# An antibody against a thiamine-binding protein domain, side chain by side chain

The target, a bacterial thiamine-binding protein domain-containing protein: MLAEFSIIPIGVGSSIGDQLAIALKIVDESGMPYKVNPMGTVVEGEWDNIMNLIKQCRDEVMKKGDRVIISITIDDRKGKQNRIEEKVASVEKRIGKILKK

The starting antibody Fv: VH: EVQLVQSGAEVKKPGSSVKVSCKASGGDLSKHRMSWVRQAPGQGLEWMGAIFLYLKQINYAQKFQGRVTITADESTSTAYMELSSLRSEDTAVYYCARNLGGSRALAYWGQGTLVTVSS VL: NFMLTQPHSVSESPGKTVTISCTRSSGSIGDNKIQWYQQRPGSAPTTVIYENDERPSGVPDRFSGSIDSSSNSASLTISGLKTEDEADYYCQSYDYYKMNFIFGGGTKLTVL

Backbone model:
Amino acid sequence: MLAEFSIIPIGVGSSIGDQLAIALKIVDESGMPYKVNPMGTVVEGEWDNIMNLIKQCRDEVMKKGDRVIISITIDDRKGKQNRIEEKVASVEKRIGKILKK
Amino acid sequence: EVQLVQSGAEVKKPGSSVKVSCKASGGDLSKHRMSWVRQAPGQGLEWMGAIFLYLKQINYAQKFQGRVTITADESTSTAYMELSSLRSEDTAVYYCARNLGGSRALAYWGQGTLVTVSS
Amino acid sequence: NFMLTQPHSVSESPGKTVTISCTRSSGSIGDNKIQWYQQRPGSAPTTVIYENDERPSGVPDRFSGSIDSSSNSASLTISGLKTEDEADYYCQSYDYYKMNFIFGGGTKLTVL
């Protein structure tokens, strides 16, 4: 299962970067494959692992603020793995060159 | 500094169970992944599983699925590994080890607990 | 899971250089970071290389790690061998999808 999510703290002013760093540290420590993008973070894993990850990110961000907006998009396919890298690699095979990652 | 102190050596009969404890000094067990690794005499290292309470993750190596149970008690900063239906092949030193991040090195190791399975 | 294969033993004379290989059975060696552990008899393992080529504080710079995509392997290189380097050495990687640590079979280094 692939999930893309963003957590946007509201009303924290200049501490937004600190809040996002907390969330990204949790993602890194989860041991799940992930990629950080400008608009969010992509993770791959099982449903419960991904949902517990997002919840823990939310819980830590909410310790230092009153409001967050969370967006989650899920691509759920049975029996697939390495999907973060496989999507980029599949496009590279079709166009015959290495893409910026 | 992080220290992992394990329970003492045990002698067990085939068919029984063993429960090894691993106490983490510093009281931060819940925020770090704890792995269990065993080593049979003259053999290599074999990862058994891990627990990460912070993300409610418990993972077992396929070989031990169904026989191993990994738990933790936050109030005592102690992790446990229980292995059931013991056989002579389960004679090994059992280590707890704290991960550095989710996918990185096992940075801190307990002293090891010898479990001997003999009739 | 993939497997990591190491030679059972290697030996070399003091002052020389030895290389211990770690070959990945499936997938790319570059997909996951490789760690190396040293284990002396009766002791727990200690990290000598992490994240392919990084040394923890206190590990001599004569220990180095590398990756080779063409042979799908990692290598631990120990230069200026000393008798105290005689130990068992394990490579280790991580299977992100099973969330498992994978160890190589271990290599006994003899310095003679």
């Amino acid at each position: 299962m692939l999930a893309e999510f963003s957590i946007i703290p509201i009303g924290v002013g200049s501490s937004i970067g600190d809040q996002l760093a907390i969330a990204l540290k949790i993602v890194d420590e989860s041991g799940m494959p992930y990629k950080v993008n400008p608009m969010g973070t992509v993770v791959e894993g099982e449903w419960d692992n991904i949902m517990n990850l997002i919840k823990q990110c939310r819980d830590e961000v909410m310790k230092k603020g009153d409001r967050v907006i969370i967006s989650i998009t899920i691509d759920d396919r049975k029996g697939k793995q390495n999907r973060i890298e496989e999507k980029v690699a599949s496009v590279e095979k079709r166009i015959g060159k290495i893409l910026k990652k | 500094e992080v220290q992992l102190v394990q329970s003492g050596a045990e002698v067990k009969k085939p068919g029984s169970s063993v429960k090894v404890s691993c106490k983490a000094s510093g009281g931060d067990l819940s925020k770090h992944r704890m792995s269990w690794v065993r080593q049979a005499p003259g053999q290599g290292l074999e990862w058994m599983g891990a627990i990460f309470l912070y993300l409610k993750q418990i993972n077992y190596a396929q070989k031990f699925q169904g026989r191993v149970t990994i738990t933790a008690d936050e109030s005592t900063s102690t992790a446990y590994m229980e292995l059931s239906s013991l056989r002579s092949e389960d004679t090994a030193v059992y280590y707890c080890a704290r991960n550095l991040g989710g996918s990185r090195a096992l940075a801190y190791w307990g002293q090891g607990t010898l479990v001997t399975v003999s009739s | 899971n993939f497997m990591l294969t190491q030679p059972h033993s290697v030996s070399e004379s003091p002052g020389k250089t030895v290389t211990i290989s770690c070959t990945r059975s499936s997938g790319s060696i570059g997909d996951n970071k490789i760690q190396w552990y040293q284990q002396r008899p009766g002791s727990a393992p200690t990290t000598v290389i992490y994240e392919n080529d990084e040394r923890p504080s206190g590990v001599p710079d004569r220990f180095s790690g590398s990756i080779d995509s063409s042979s799908n392997s990692a290598s631990l290189t120990i230069s200026g061998l000393k008798t105290e380097d005689e130990a068992d050495y394990y490579c280790q990687s991580y299977d992100y999808y099973k969330m498992n640590f994978i160890f190589g079979g271990g290599t006994k280094l003899t310095v003679l």

The site centers on a target helix ending in Asp28, Glu29 and Ser30, and the following loop of Gly31, Met32 and Pro33. A second helix contributes Asn52, Leu53, Gln56 and Glu60, while Glu44, Gln81 and Asn82 form another flank.

Antibody residues are marked heavy or light, and unmarked residues belong to the target. Numbering runs sequentially along each chain. All structures and outcomes here are a model's predictions, plausible but never measured.

## The light CDR3 loop

Q: Light Tyr97 rests against Pro33, Glu44, Gln81 and Asn82, hydrogen bonding to Glu44 and Asn82. What does light Tyr97 to Gln do?

A: The candidate is far less likely to bind, by the model, and the start remains the running best. No reliable pose emerges, but glutamine probably cannot replace the ring's packing.

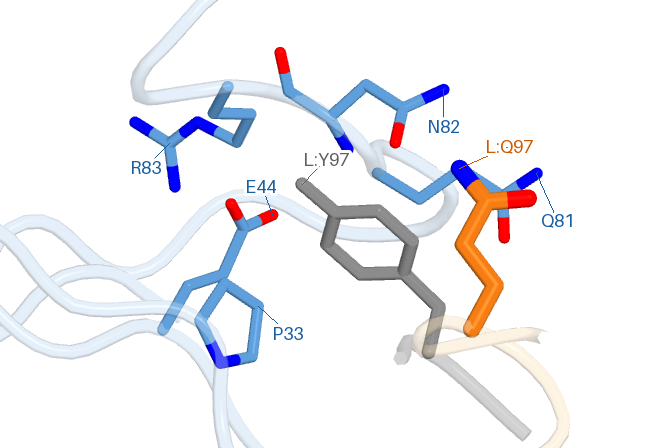
Light Tyr97 to Gln, overlaid on the earlier pose, with the old side chain gray, the new one orange, and target residues including Glu44 and Asn82 blue. Only one of the repeated predictions is pictured each time, with dashes for its possible hydrogen bonds; the text follows the consensus of the predictions, so the two can differ.

Q: What about light Tyr97 to Arg, putting a positive charge beside Glu44?

A: Predicted binding becomes much less likely. Charge pairing apparently cannot make up for the lost tyrosine.

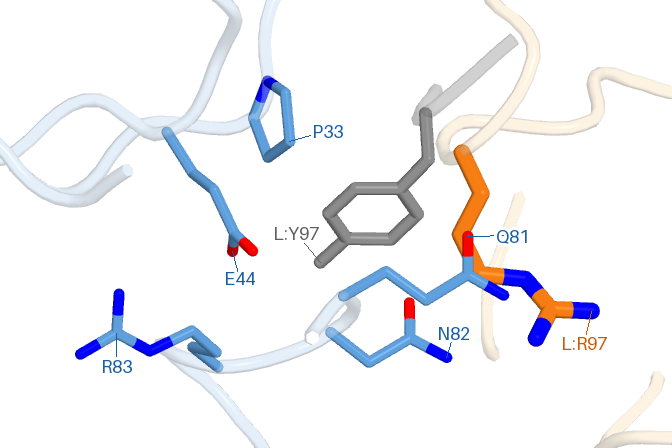
Light Tyr97 to Arg, overlaid on the earlier pose near Glu44 and Asn82.

Q: Light Met99 leans on Met32. How does light Met99 to Ile fare?

A: The model finds it far less likely to bind. Isoleucine is also hydrophobic, but its shorter, branched shape may lack methionine's reach.

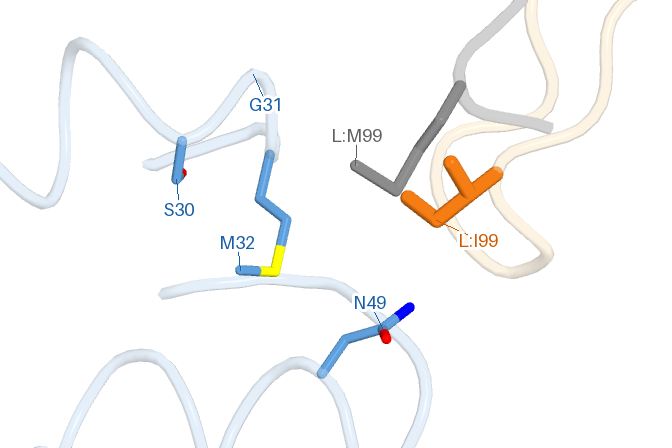
Light Met99 to Ile beside Gly31 and Met32.

## The helix end at Ser30

Q: Heavy Phe52 only grazes Glu29 and Ser30. What follows from heavy Phe52 to Met?

A: The modelled chance of binding drops sharply. Such faint contacts do not explain the size of the loss.

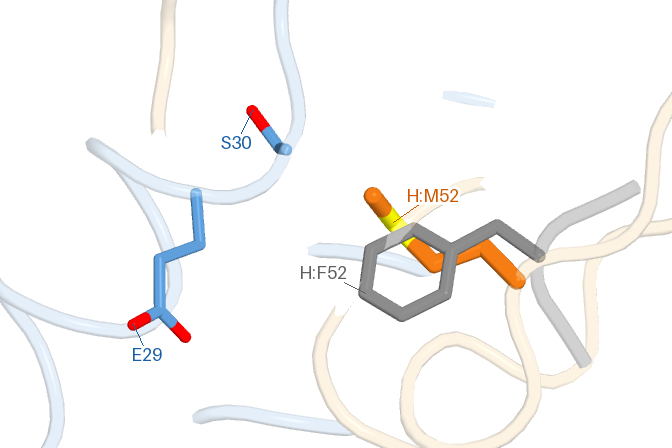
Heavy Phe52 to Met beside Glu29 and Ser30.

Q: Heavy Arg33 hydrogen bonds to the Ser30 backbone. What happens with heavy Arg33 to Tyr?

A: Binding is far less likely, by the model. A helix end exposes carbonyl oxygens that suit arginine, and a rigid, neutral tyrosine probably serves them poorly.

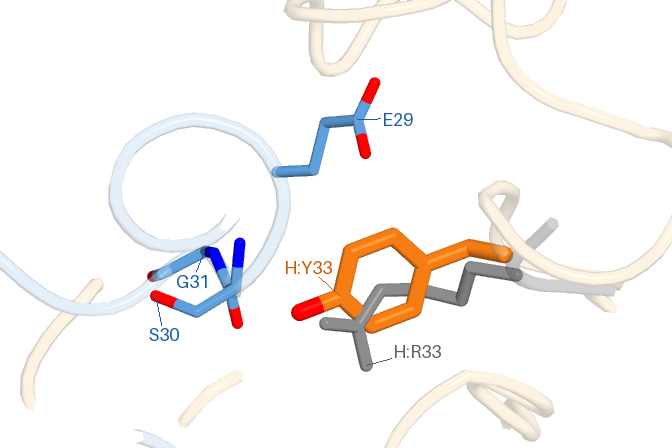
Heavy Arg33 to Tyr, overlaid on the earlier pose near Ser30.

## The target loops at Asn82 and Gly31

Q: Light Tyr97 to Phe keeps the ring that meets Pro33, Glu44, Gln81 and Asn82 but removes its hydroxyl. What is the effect?

A: The candidate is predicted to be much less likely to bind. This suggests that the hydroxyl's hydrogen bonds matter in the starting design.

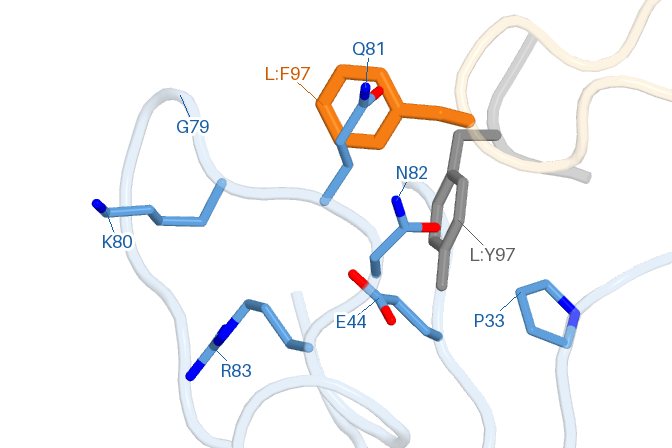
Light Tyr97 to Phe, overlaid on the earlier pose near Glu44 and Asn82.

Q: Light Tyr94 covers Gly31 and hydrogen bonds to its backbone. How does light Tyr94 to Glu compare?

A: By the model, it is far less likely to bind. Glycine leaves the backbone open to a flat ring, a fit that glutamate probably cannot copy.

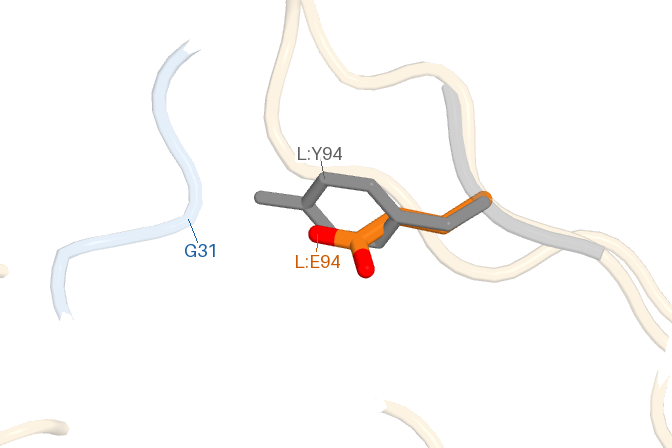
Light Tyr94 to Glu, overlaid on the earlier pose at Gly31.

Q: Light Tyr97 to Asn offers Glu44 and Asn82 a small amide in place of the ring. What results?

A: Computed binding is much less likely. Asparagine can form hydrogen bonds, but may be too short to reach these partners.

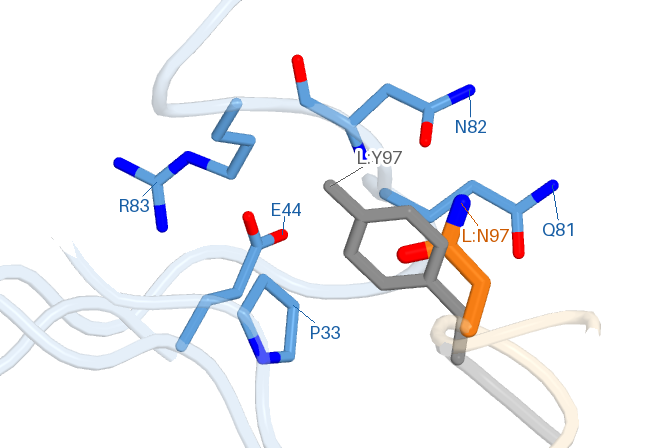
Light Tyr97 to Asn, overlaid on the earlier pose near Glu44 and Asn82.

## The flanks of the site

Q: Heavy Leu55 nestles among Ser30, Leu53 and Gln56. What does heavy Leu55 to Ser do?

A: It makes binding far less likely in the model. A small polar residue probably leaves a gap where leucine meets both helices.

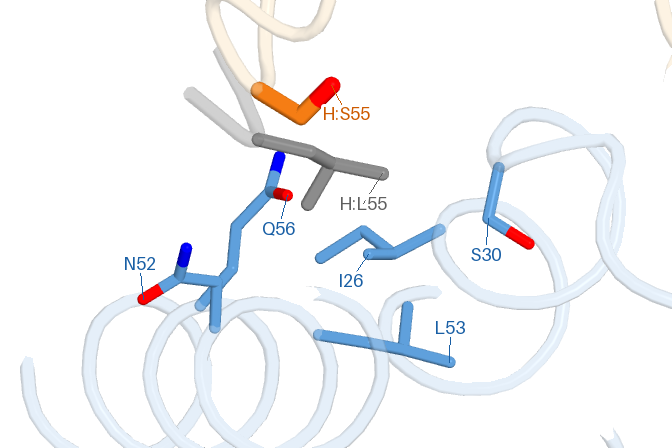
Heavy Leu55 to Ser among Ser30, Leu53 and Gln56.

Q: On the other flank, light Tyr97 to Ser keeps a hydroxyl at the position facing Glu44 and Asn82. How does it fare?

A: The model rates it much less likely to bind. Taken together, the substitutions here suggest a need for both the ring and the hydroxyl at its tip.

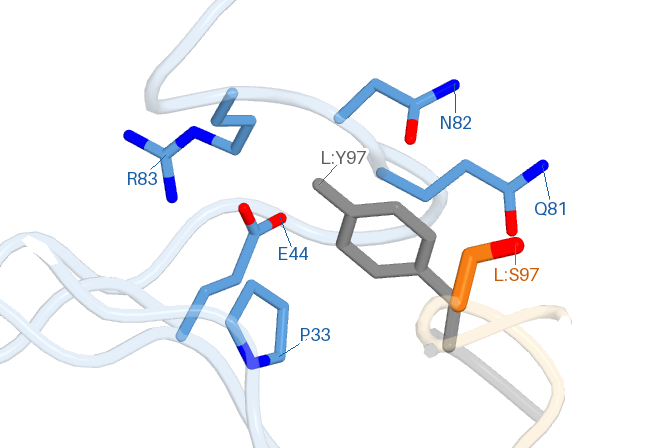
Light Tyr97 to Ser, overlaid on the earlier pose near Glu44 and Asn82.

Q: Heavy Tyr54 lies against Ile26, Gln56 and Glu60, with a hydrogen bond to Glu60. What about heavy Tyr54 to Arg?

A: This candidate is less likely to bind, by the model, though the drop is smaller than the preceding ones. Like those candidates, it has no dependable pose. Any attraction to Glu60 seemingly fails to offset the lost aromatic packing.

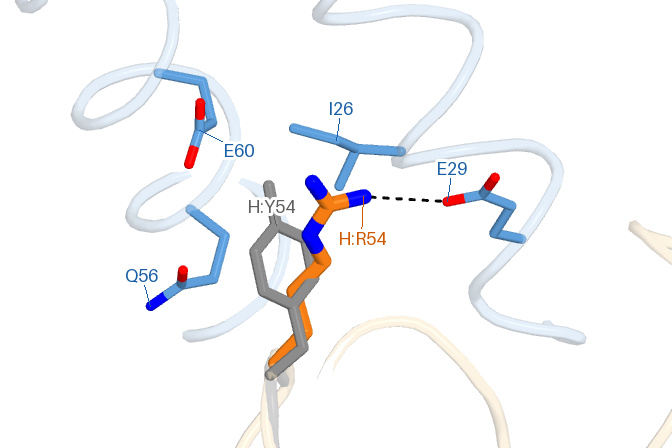
Heavy Tyr54 to Arg beside Ile26, Gln56 and Glu60.

## The heavy CDR3 loop

Q: Heavy Arg104 forms a salt bridge with Asp28. What comes of heavy Arg104 to His?

A: The predicted likelihood of binding falls steeply, and the pose is uncertain. Shorter and mostly neutral, histidine probably gives up the salt bridge without adding useful packing.

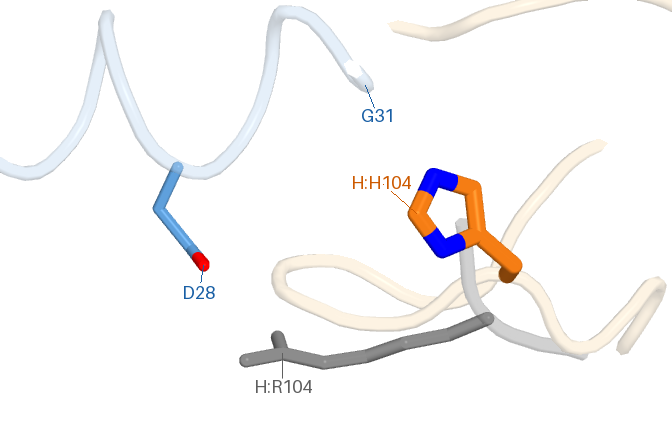
Heavy Arg104 to His, overlaid on the earlier pose near Asp28 and Gly31.

Q: Heavy Ser103 has no consistent contact with the target. Does heavy Ser103 to Asp matter?

A: Yes, binding is far less likely by the model, so the start is still the running best. No trustworthy contacts explain this, though repulsion from nearby Glu29 is possible.

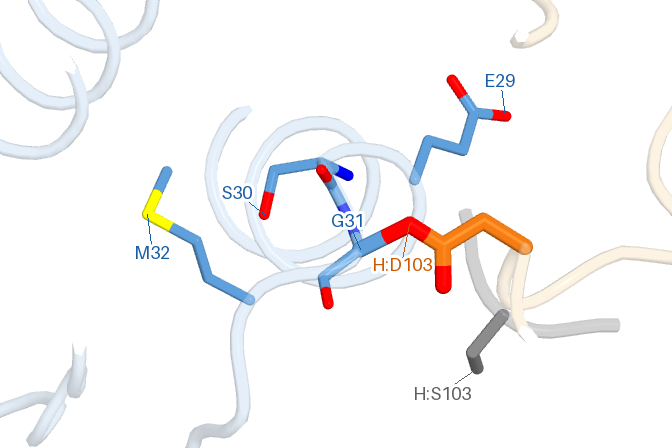
Heavy Ser103 to Asp near Glu29, Ser30 and Gly31.

## Around Met32 and Pro33

Q: Light Tyr96 lies along Gly31, Met32 and Pro33. What does light Tyr96 to Arg do?

A: The candidate is far more likely to bind, by the model, and becomes the running best. The arginine still touches Pro33 and forms a salt bridge with Glu85, which also gains a hydrogen bond from light Tyr97. A better charge match to this acidic surface is the likely reason.

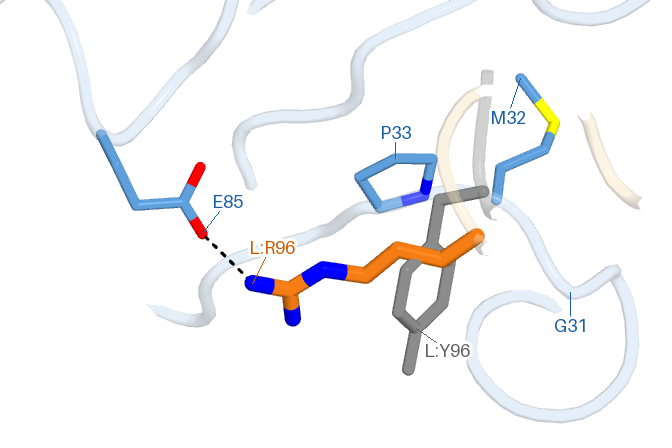
Light Tyr96 to Arg with Gly31, Met32, Pro33 and Glu85.

Q: With light Arg96 in place, light Met99 still leans on Met32. How does light Met99 to Asn fare?

A: Modelled binding becomes much less likely, with no reliable pose, so methionine stays. Alongside the isoleucine result, this points to a need for a long, flexible, nonpolar side chain.

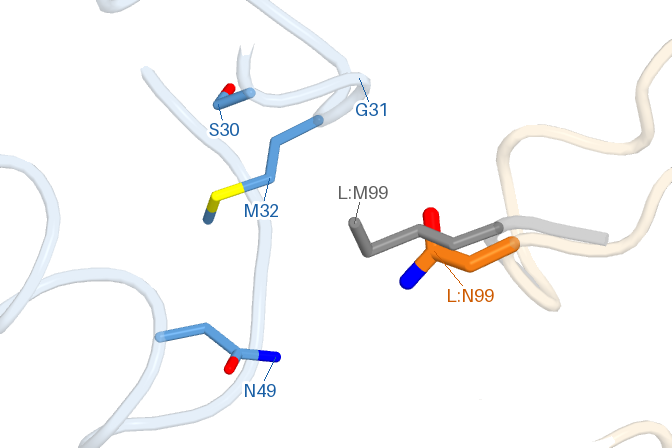
Light Met99 to Asn, overlaid on the earlier pose near Met32.

## The acidic pair, Asp28 and Glu29

Q: Heavy Lys31 makes no lasting contact with the target. What follows from heavy Lys31 to Arg?

A: The model finds this candidate more likely to bind, and the substitution joins light Arg96 in the running best. The new arginine forms a salt bridge with Glu29. Since the charge is unchanged, its reach and broader tip probably make the difference.

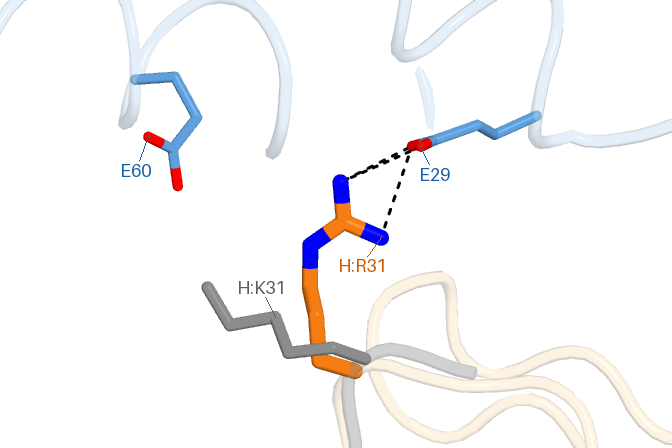
Heavy Lys31 to Arg with Glu29 and Glu60.

Q: In the running best, heavy Arg104 hydrogen bonds to the Asp28 backbone. What happens with heavy Arg104 to Phe?

A: Binding is more likely, by the model, and the substitution is kept. The ring settles against Glu29 and Gly31, while light Arg96 gains contact with Gly31 and engages Asp28 through a salt bridge and a backbone hydrogen bond. In exchange, light Arg96 and light Tyr97 release Glu85, and heavy Leu55 loses Leu53.

The likely gain is new packing while another arginine tends to Asp28. Histidine appears here only in a candidate lacking light Arg96, so the two rings cannot be compared directly.

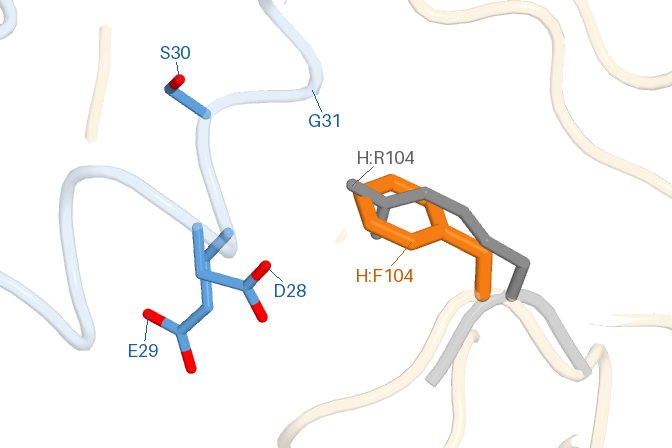
Heavy Arg104 to Phe beside Asp28, Glu29 and Gly31.

## The whole interface

The overall best combines light Tyr96 to Arg, heavy Lys31 to Arg and heavy Arg104 to Phe. By the model, it is far more likely to bind than the start, and its pose is predicted with confidence.

Its sequence: VH: EVQLVQSGAEVKKPGSSVKVSCKASGGDLSRHRMSWVRQAPGQGLEWMGAIFLYLKQINYAQKFQGRVTITADESTSTAYMELSSLRSEDTAVYYCARNLGGSFALAYWGQGTLVTVSS VL: NFMLTQPHSVSESPGKTVTISCTRSSGSIGDNKIQWYQQRPGSAPTTVIYENDERPSGVPDRFSGSIDSSSNSASLTISGLKTEDEADYYCQSYDRYKMNFIFGGGTKLTVL

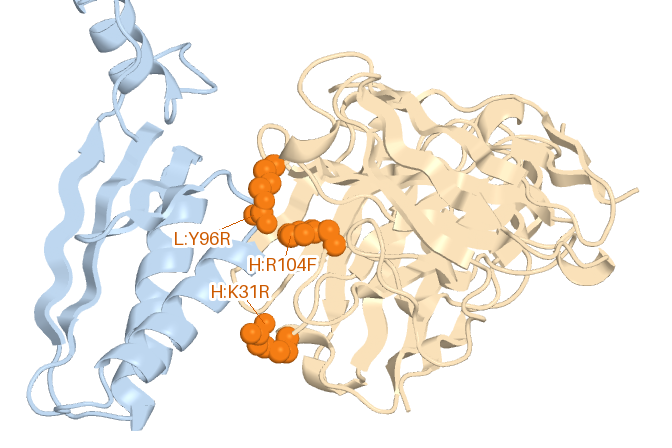
The final complex, with the target pale blue, the antibody pale orange, and side chains that differ from the start as orange spheres.

The predictions favor arginines around the acidic helix end: light Arg96 at Asp28, heavy Arg31 at Glu29 despite nearby Lys25, and heavy Arg33 at the Glu29 and Ser30 backbone. They also favor rings over Glu29 and Gly31, supplied by heavy Phe52, light Tyr94 and, with light Arg96 present, heavy Phe104.

Across the helices, the preferred residues are aromatic heavy Tyr54 and hydrophobic heavy Leu55, while Met32 suits flexible light Met99. Beside Gln81 and Asn82, light Tyr97 outranks every replacement tried, although the final model shows it packing without its earlier hydrogen bonds.

The predictions argue against shrinking these packing residues, placing acids at light 94 or heavy 103, and assuming that a similar side chain, or an arginine near any acid, will fit.